# Editing a nanobody against a MoaF-like protein

The starting design is a 119-residue nanobody (VHH), modelled against a MoaF-like domain-containing protein from Flammeovirgaceae.

Target sequence: MNKKDLAGKTLVYAYDNGESYQLDFEEKLVKWTCIAGSAKGYSGTEIYDFAEVAPDILFVSWLEKSREVVSAVFNLNTMKVFCSYVYEMEKHQWEGKIISFSGR

Starting nanobody: QVQLVESGGGLVQAGGSLRLSCAASGSTILFIIAGWYRQAPGKQRELVATINYAGITKYADSVKGRFTISRDNAKNTVYLQMNSLKPEDTAVYYCRHEYFTDDDEEVYWGQGTQVTVSS

This is the structural model for those sequences.
Amino acid sequence: MNKKDLAGKTLVYAYDNGESYQLDFEEKLVKWTCIAGSAKGYSGTEIYDFAEVAPDILFVSWLEKSREVVSAVFNLNTMKVFCSYVYEMEKHQWEGKIISFSGR
Amino acid sequence: QVQLVESGGGLVQAGGSLRLSCAASGSTILFIIAGWYRQAPGKQRELVATINYAGITKYADSVKGRFTISRDNAKNTVYLQMNSLKPEDTAVYYCRHEYFTDDDEEVYWGQGTQVTVSS
Repeated sequence: MNKKDLAGKTLVYAYDNGESYQLDFEEKLVKWTCIAGSAKGYSGTEIYDFAEVAPDILFVSWLEKSREVVSAVFNLNTMKVFCSYVYEMEKHQWEGKIISFSGR
Repeated sequence: QVQLVESGGGLVQAGGSLRLSCAASGSTILFIIAGWYRQAPGKQRELVATINYAGITKYADSVKGRFTISRDNAKNTVYLQMNSLKPEDTAVYYCRHEYFTDDDEEVYWGQGTQVTVSS
């Protein structure tokens, strides 16, 4: 799977901290939306990097304009997500569950 | 256009508390980064605290453990709870919002609110 194969797909996941996100993939851009939790209503559209690092294990990363770095691993075999979020030289790590991954 | 209005400043005795508010109006767009800055007479404006859209906060060393930044997205308002105030905290406090649209950064400042801490 490459970025062309990812285009048109939507990924929904929820972290154990109560925040939930939706990613809408295009070939070059990803739109992220917070759909539940304290950041509900925030969204952004970013240039992303992608690799399928093993069968059905997706590594997605991007840099946001306010200089946050987001790196996430989505394991579709276990339906788990792990995310590293860097802001102002401090790392935050969250984990949670994949709710759905579907095409349009 | 976004307009920021600070409130909650005033005169307080050392050891006291104040809560500053920064209400944004003129748009329903939420900030990506919001912050509080302060400027004492004869000094440069300095960062006090920031909060980003994800809720991650940062504080100046001089205020850590005493000040808390928070937000209420439903009211488009950012707060600064100031506890254990010291005379050194006397300054004009300004709120600052950053918005990012396409390739542009937009920054807005409030008018400032005076905080005076008496010894």

All structures and binding outcomes here come from prediction, not experiment. Numbering runs sequentially along each chain and follows no antibody scheme.

The nanobody sits mostly on the target's strands. CDR1 lies against target Y42 and reaches S66 and Y87. CDR2 covers an aromatic surface that includes target W32, Y85, Y87, H92 and W94, while CDR3 meets the target's K65–S66 loop. Each mutant is built from, and compared with, the current lead, initially this design. Edits are always in the nanobody.

## 1. F31->I and Y53->L

In CDR1, F31 hydrogen-bonds through its backbone to target Y42. In CDR2, Y53 packs against target W32, Y42, E64, E68 and Y85 and hydrogen-bonds to E64. The mutant underperforms in silico, with no reliable pose. Leucine lacks tyrosine's ring and hydroxyl, a plausible cause, although the two edits cannot be separated.

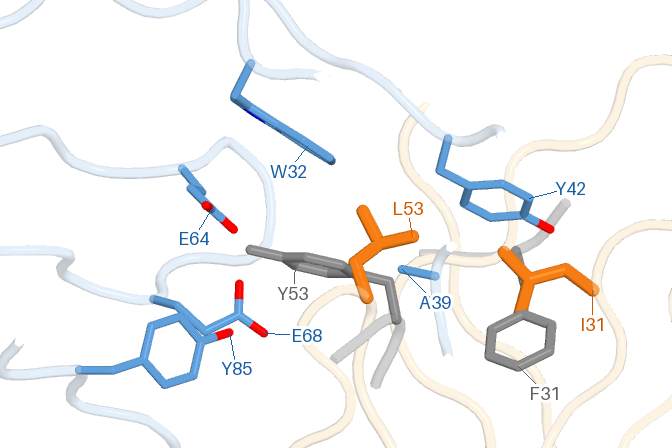
Y53->L and F31->I near target W32, Y42 and E64, with old side chains gray, new ones orange and target residues blue. These views use one predicted model apiece and draw its polar contacts as dashes; some don't hold up in repeat predictions, and the text doesn't count them.

## 2. L30->F and I56->V

L30 in CDR1 rests on target Y42, and I56 in CDR2 nestles among target Y85, Y87, H92 and W94. Predicted binding is reduced, and the complex is too uncertain to inspect. Valine may underfill the aromatic patch, or phenylalanine may fit poorly.

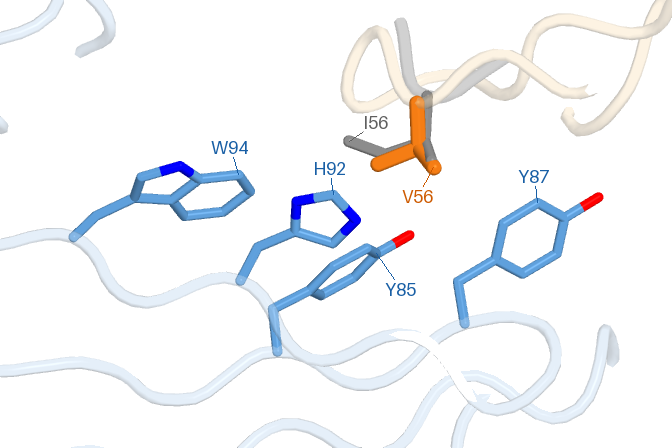
I56->V among target Y85, Y87, H92 and W94.

## 3. L30->F, F31->L and F100->M

L30 and F31 both contact target Y42, while F100 in CDR3 lies against target K65 and S66. This mutant comes out behind in the prediction and has no dependable placement. It shares L30->F with the previous mutant, which casts suspicion on that edit without isolating it.

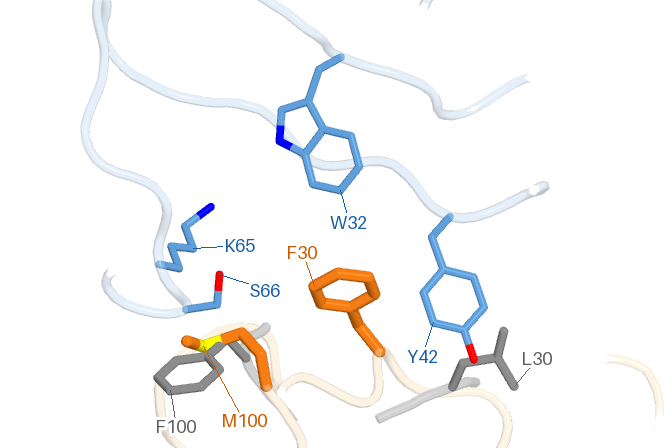
F100->M and L30->F with target Y42, K65 and S66.

## 4. I32->R and D103->E

I32 in CDR1 only grazes target S66, as D103 in CDR3 does target K65. The modelled interaction gets much stronger, making this the current lead.

R32 packs on target S66 and hydrogen-bonds to the backbone of target S43, while E103 makes no lasting contact. Nanobody T50 gains a hydrogen bond to target Y87, and nanobody A54 loses its packing on target Y85. Arginine's long, polar side chain is the likelier contributor, since it reaches a strand backbone that isoleucine leaves unused.

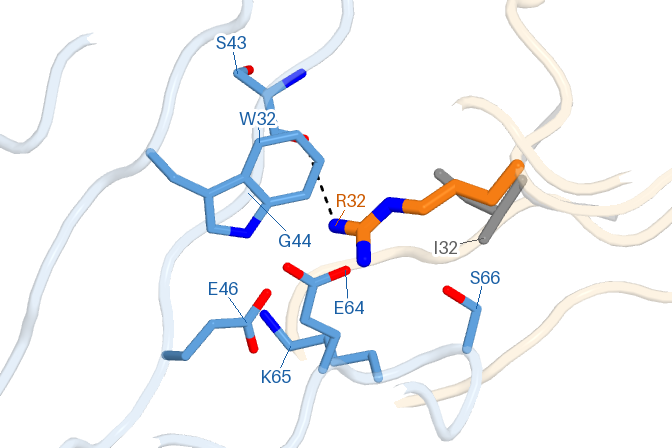
I32->R near target W32, S43 and S66.

## 5. R32->E, I33->N and E98->Y

R32 bonds to target S43, its neighbor I33 packs on target S66 and Y87, and E98 in CDR3 forms a salt bridge with target R67. The mutant underperforms badly in silico, yielding no credible pose. Reversing a charge, making a hydrophobic contact polar and removing a salt bridge could each be costly.

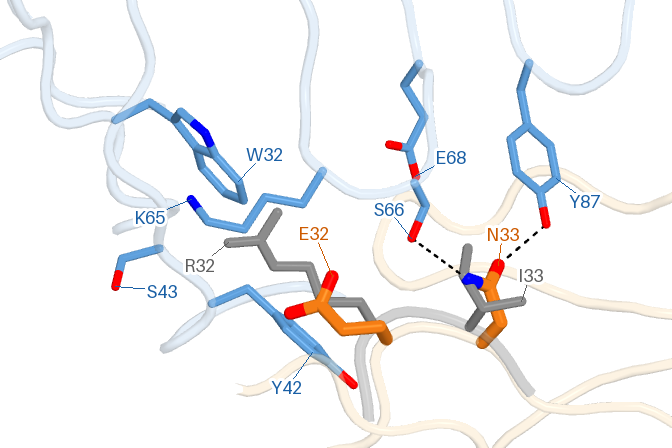
R32->E and I33->N near target S43, S66 and Y87.

## 6. L30->E, N52->M and Y53->I

L30 touches target Y42. N52 in CDR2 hydrogen-bonds to target E68 and Y85 and packs on Y87, while Y53 packs on target W32, Y42 and E64 and bonds to E64 and Y85. Predicted binding is sharply reduced, and no arrangement is trustworthy. Methionine and isoleucine probably cannot sustain this polar network.

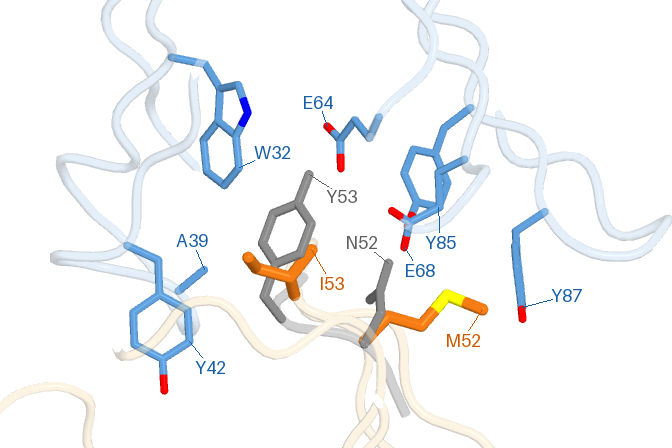
Y53->I and N52->M near target E64, E68 and Y85.

## 7. R32->L, I33->L and T101->F

R32 contacts target S43 and S66, I33 contacts target S66 and Y87, and T101 in CDR3 brushes target K65. The combination is expected to reduce affinity greatly, and its pose is unresolved. Leucine cannot donate arginine's side-chain hydrogen bonds, though either other edit may share the blame.

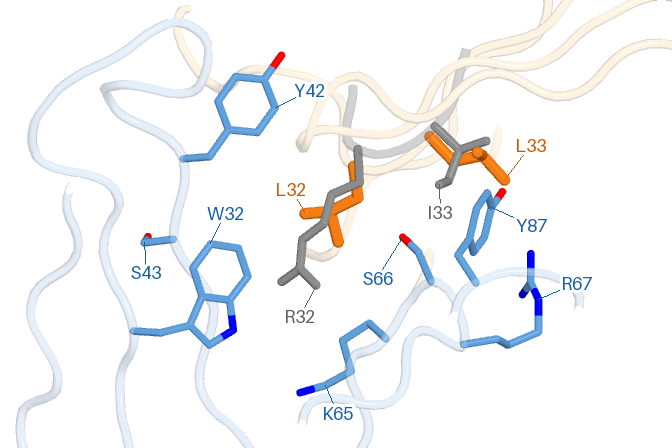
R32->L and I33->L near target S43, S66 and Y87.

## 8. L30->G, R32->H and I33->T

These CDR1 residues contact target Y42 (L30), S43 and S66 (R32), and S66 and Y87 (I33). Predicted binding is essentially unchanged, so the current lead stays.

G30 scarcely reaches target Y42, but H32 packs on target Y42 and S66 and hydrogen-bonds to S66 and E68. T33 bonds to target Y87. Elsewhere, nanobody F31, T50 and N52 lose hydrogen bonds, while Y53 and A54 gain packing on target Y85 and K58 gains a salt bridge to target E88. The gains and losses seem to cancel.

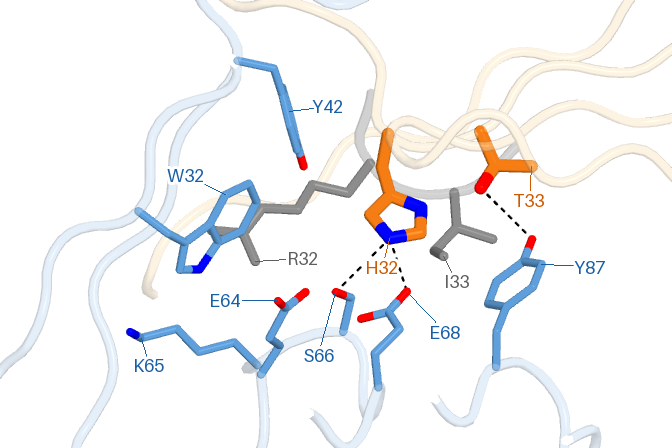
R32->H and I33->T near target S66, E68 and Y87.

## 9. L30->N, K58->H and F100->Y

L30 leans on target Y42, and F100 on target K65 and S66. K58 in CDR2 packs on target E88 and E90, forming a salt bridge with the latter. The mutant outperforms in silico and becomes the current lead.

N30 still packs on target Y42. H58 packs on target E88 and hydrogen-bonds to E90, so a salt bridge appears dispensable there. Y100 retains its packing and adds a hydrogen bond to target R67. No single edit can be credited.

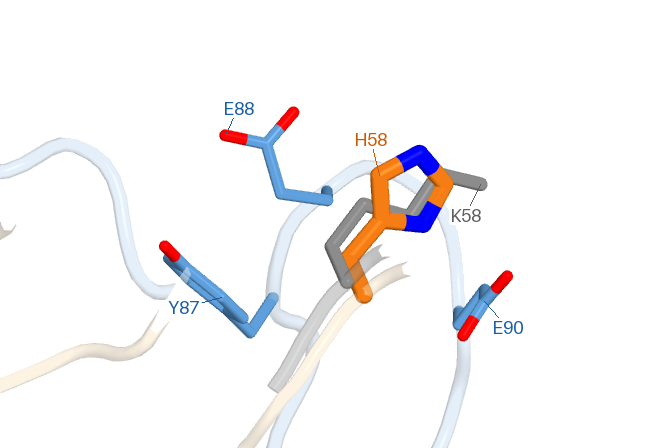
K58->H beside target Y87, E88 and E90.

## 10. Y53->M and Y100->D

Y53 lies against target W32 and Y42 and bonds to E64 and Y85; Y100 contacts target K65, S66 and R67. The modelled interaction gets far weaker, with no convincing pose. Every replacement of Y53 so far has coincided with an uncertain complex, suggesting that its ring and hydroxyl matter.

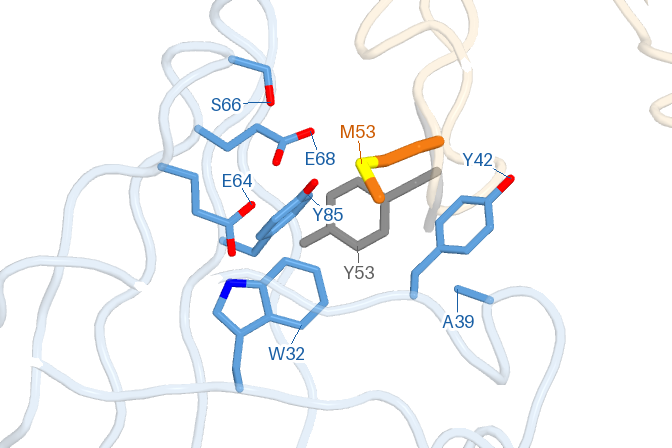
Y53->M near target W32, Y42, E64 and Y85.

## 11. F31->W and N52->Y

F31 holds target Y42 through its backbone, and N52 bonds to target E68 and Y85 while packing on Y87. The mutant comes out far behind in the prediction.

W31 keeps the backbone bond. Y52 packs on and bonds to target Y87 but abandons E68 and Y85, and nanobody T50 and Y53 also lose hydrogen bonds. Tyrosine may be too large for this network, and new contacts to target S38 and K65 evidently do not compensate.

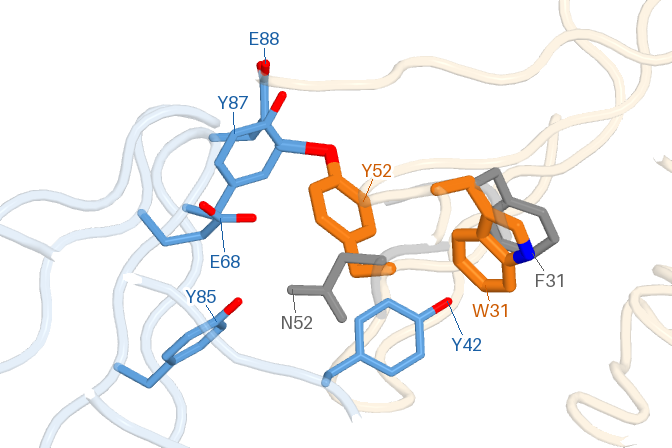
N52->Y and F31->W near target Y42, E68, Y85 and Y87.

## 12. N30->G and E98->T

N30 packs on target Y42, and E98 pairs with target R67. These edits are expected to reduce affinity substantially. G30 hardly meets the target, T98 has no stable contact, and nanobody Y100 loses its bond to target R67. Glycine at 30 was tolerated in mutant 8, so the missing salt bridge is the stronger suspect.

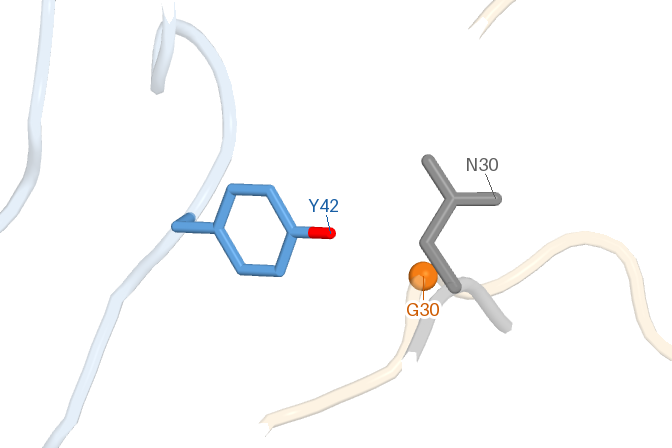
N30->G beside target Y42.

## 13. F31->P and A54->R

F31 makes its backbone bond to target Y42, while A54 in CDR2 only skims target S38, A39 and Y85. Predicted binding is improved, and this mutant takes over as the current lead.

P31 preserves the backbone bond. R54 hydrogen-bonds to target Y21 and packs on Y21, Y85 and W94, although nanobody Y53 loses its bond to target Y85. Arginine suits aromatic surfaces, and this extra coverage probably explains the gain.

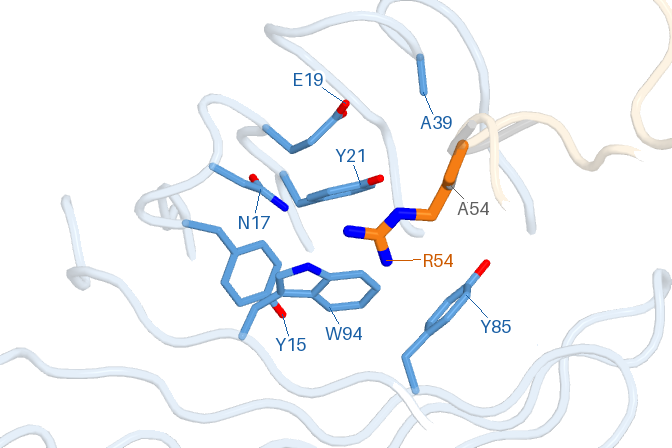
A54->R near target Y21, Y85 and W94.

## 14. Y100->K and T101->A

Y100 packs on target K65 and S66 and bonds to R67; T101 lightly touches target K65. The mutant underperforms by a wide margin in silico. K100 finds no steady partner, though A101 packs on target S66 and nanobody N73 bonds to the backbone of target S38. The target's K65 and R67 may repel the new lysine.

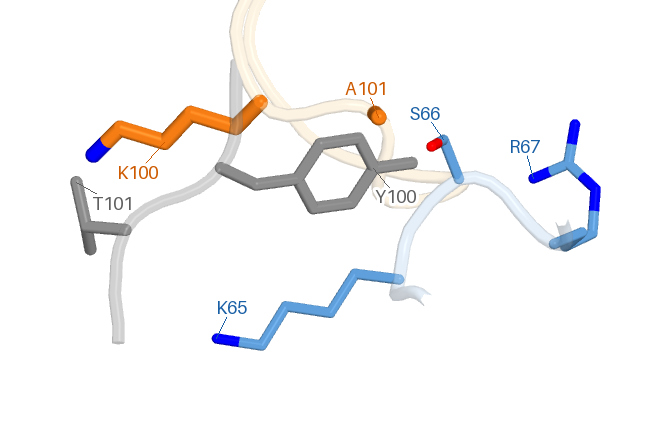
Y100->K and T101->A near target K65, S66 and R67.

## 15. P31->K and I56->S

P31 bonds to target Y42, and I56 sits among target Y85, Y87, H92 and W94. The modelled interaction gets much weaker. K31 keeps the backbone bond and nanobody T101 gains one to target K65, but S56 packs only on target Y87. Together with the valine in mutant 2, this suggests that the patch needs hydrophobic bulk.

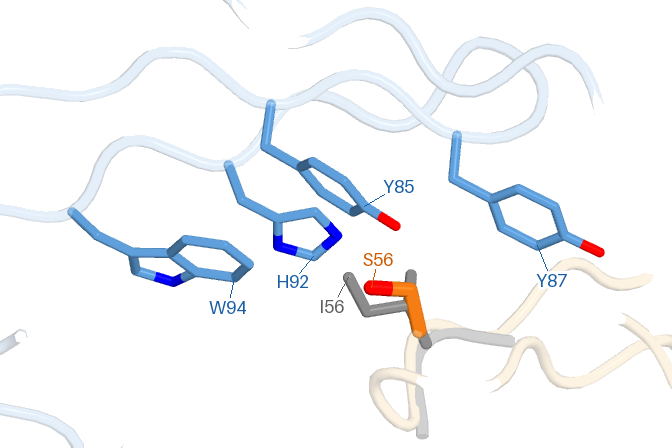
I56->S among target Y85, Y87, H92 and W94.

## 16. T57->V and E98->Y

T57 in CDR2 is at the fringe of target Y87 and E90, and E98 forms the salt bridge with target R67. Predicted binding is reduced.

V57 remains peripheral, and Y98 only grazes target K65 and S66. Nanobody Y100 loses contact with target S66 and R67, while framework R71 gains a bond to target Y42. As in mutant 12, removing the glutamate appears to loosen CDR3.

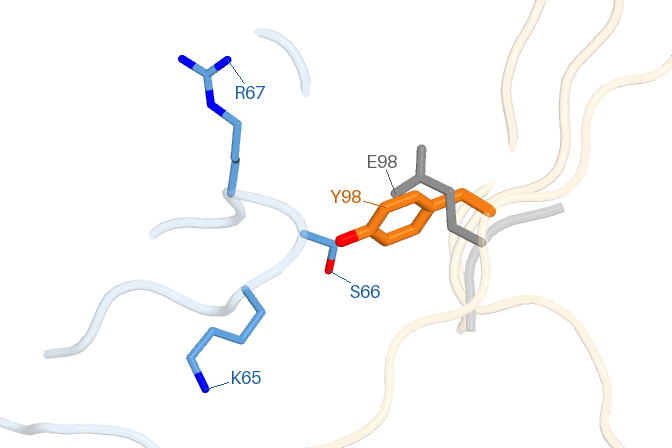
E98->Y near target K65, S66 and R67.

## 17. R32->G, T50->P and Y100->V

R32 packs on target W32 and S66 and bonds to S43. T50 in CDR2 bonds to target Y87, and Y100 contacts target K65, S66 and R67. The mutant falls far behind in the prediction.

G32 offers only a backbone bond to target Y42, P50 packs on target E88, and V100 reaches only target K65. Each position gives up side-chain contacts, so the cost may be shared.

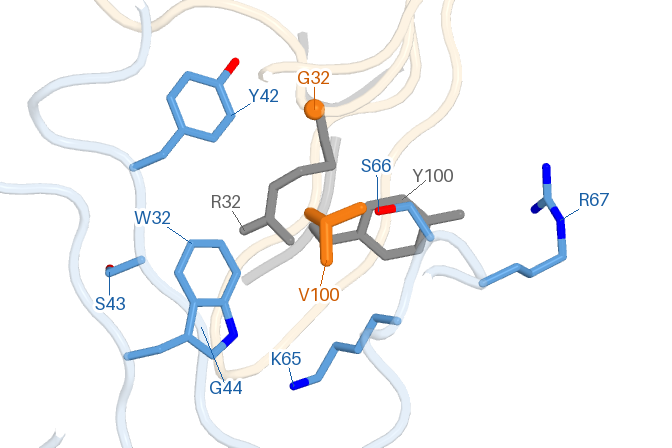
R32->G and Y100->V near target W32, S43, K65 and S66.

## 18. P31->L and Y100->I

P31 bonds to target Y42 through its backbone; Y100 packs on target K65 and S66 and bonds to R67. The pair is expected to enhance affinity and is carried forward into the current lead.

L31 keeps the backbone bond, and I100 keeps the packing without the bond to target R67. Nanobody T28 and I29 gain backbone hydrogen bonds to target Y42, and R32 now packs on it too. Releasing proline's constraint may let CDR1 settle closer. Leucine at 31 also appeared in mutant 3, so any benefit may depend on its neighbors.

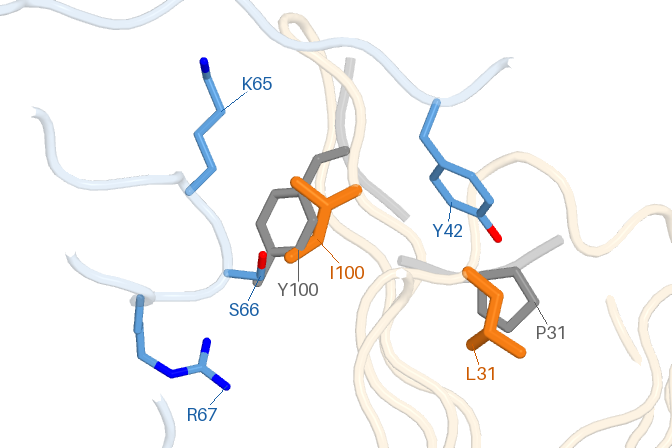
Y100->I and P31->L near target Y42, K65 and S66.

## 19. N30->G and I33->L

N30 now makes only marginal contact with target Y42, while I33 packs on target S66 and Y87. Predicted binding is greatly reduced.

G30 remains marginal, and L33 keeps target Y87 but loses S66. Nanobody T28 and I29 lose their bonds to target Y42, and D102 its packing on target T45. Glycine's flexibility or leucine's different branching may unsettle CDR1.

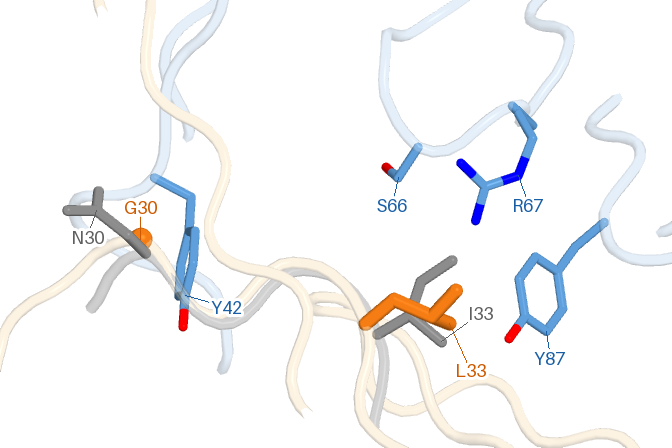
I33->L and N30->G near target Y42, S66 and Y87.

## What this target wants from a binder

The best design is mutant 18, which far outperforms the start in silico and has a confidently predicted interface. It carries L30->N, F31->L, I32->R, A54->R, K58->H, F100->I and D103->E.

Final nanobody: QVQLVESGGGLVQAGGSLRLSCAASGSTINLRIAGWYRQAPGKQRELVATINYRGITHYADSVKGRFTISRDNAKNTVYLQMNSLKPEDTAVYYCRHEYITDEDEEVYWGQGTQVTVSS

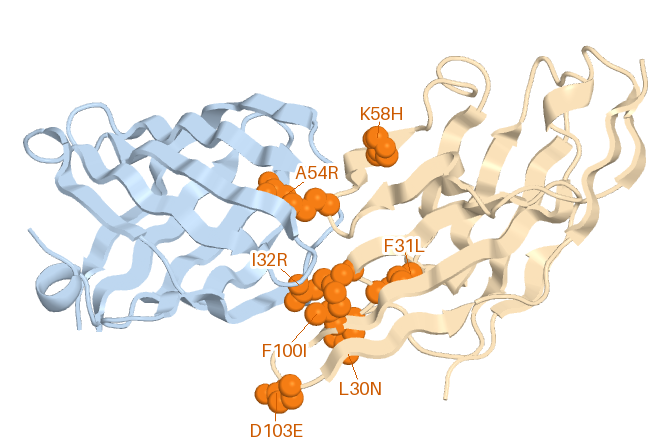
The final complex, with the target pale blue, the nanobody pale orange and side chains that differ from the start as orange spheres.

Because edits always came in groups, individual preferences are inferences. In CDR1, the predictions favor backbone hydrogen bonds from positions 28, 29 and 31 to target Y42, arginine at 32 reaching target S43, and isoleucine at 33 spanning target S66 and Y87. Histidine and threonine at 32 and 33 hold level in one combination.

In CDR2, they favor small polar residues at 50 and 52, tyrosine at 53 for target W32, Y42 and E64, and arginine at 54 and isoleucine at 56 against the aromatic patch around target Y85 and W94. Histidine at 58 suits target E90.

In CDR3, they favor glutamate at 98 opposite target R67, and isoleucine or an aromatic residue at 100 against target K65 and S66. The unedited D102 adds contacts to target T45 and K65.

The predictions argue against enlarging position 52, removing the tyrosine at 53, shrinking 56, swapping 33 for leucine, neutralizing 98 or placing a charge at 100.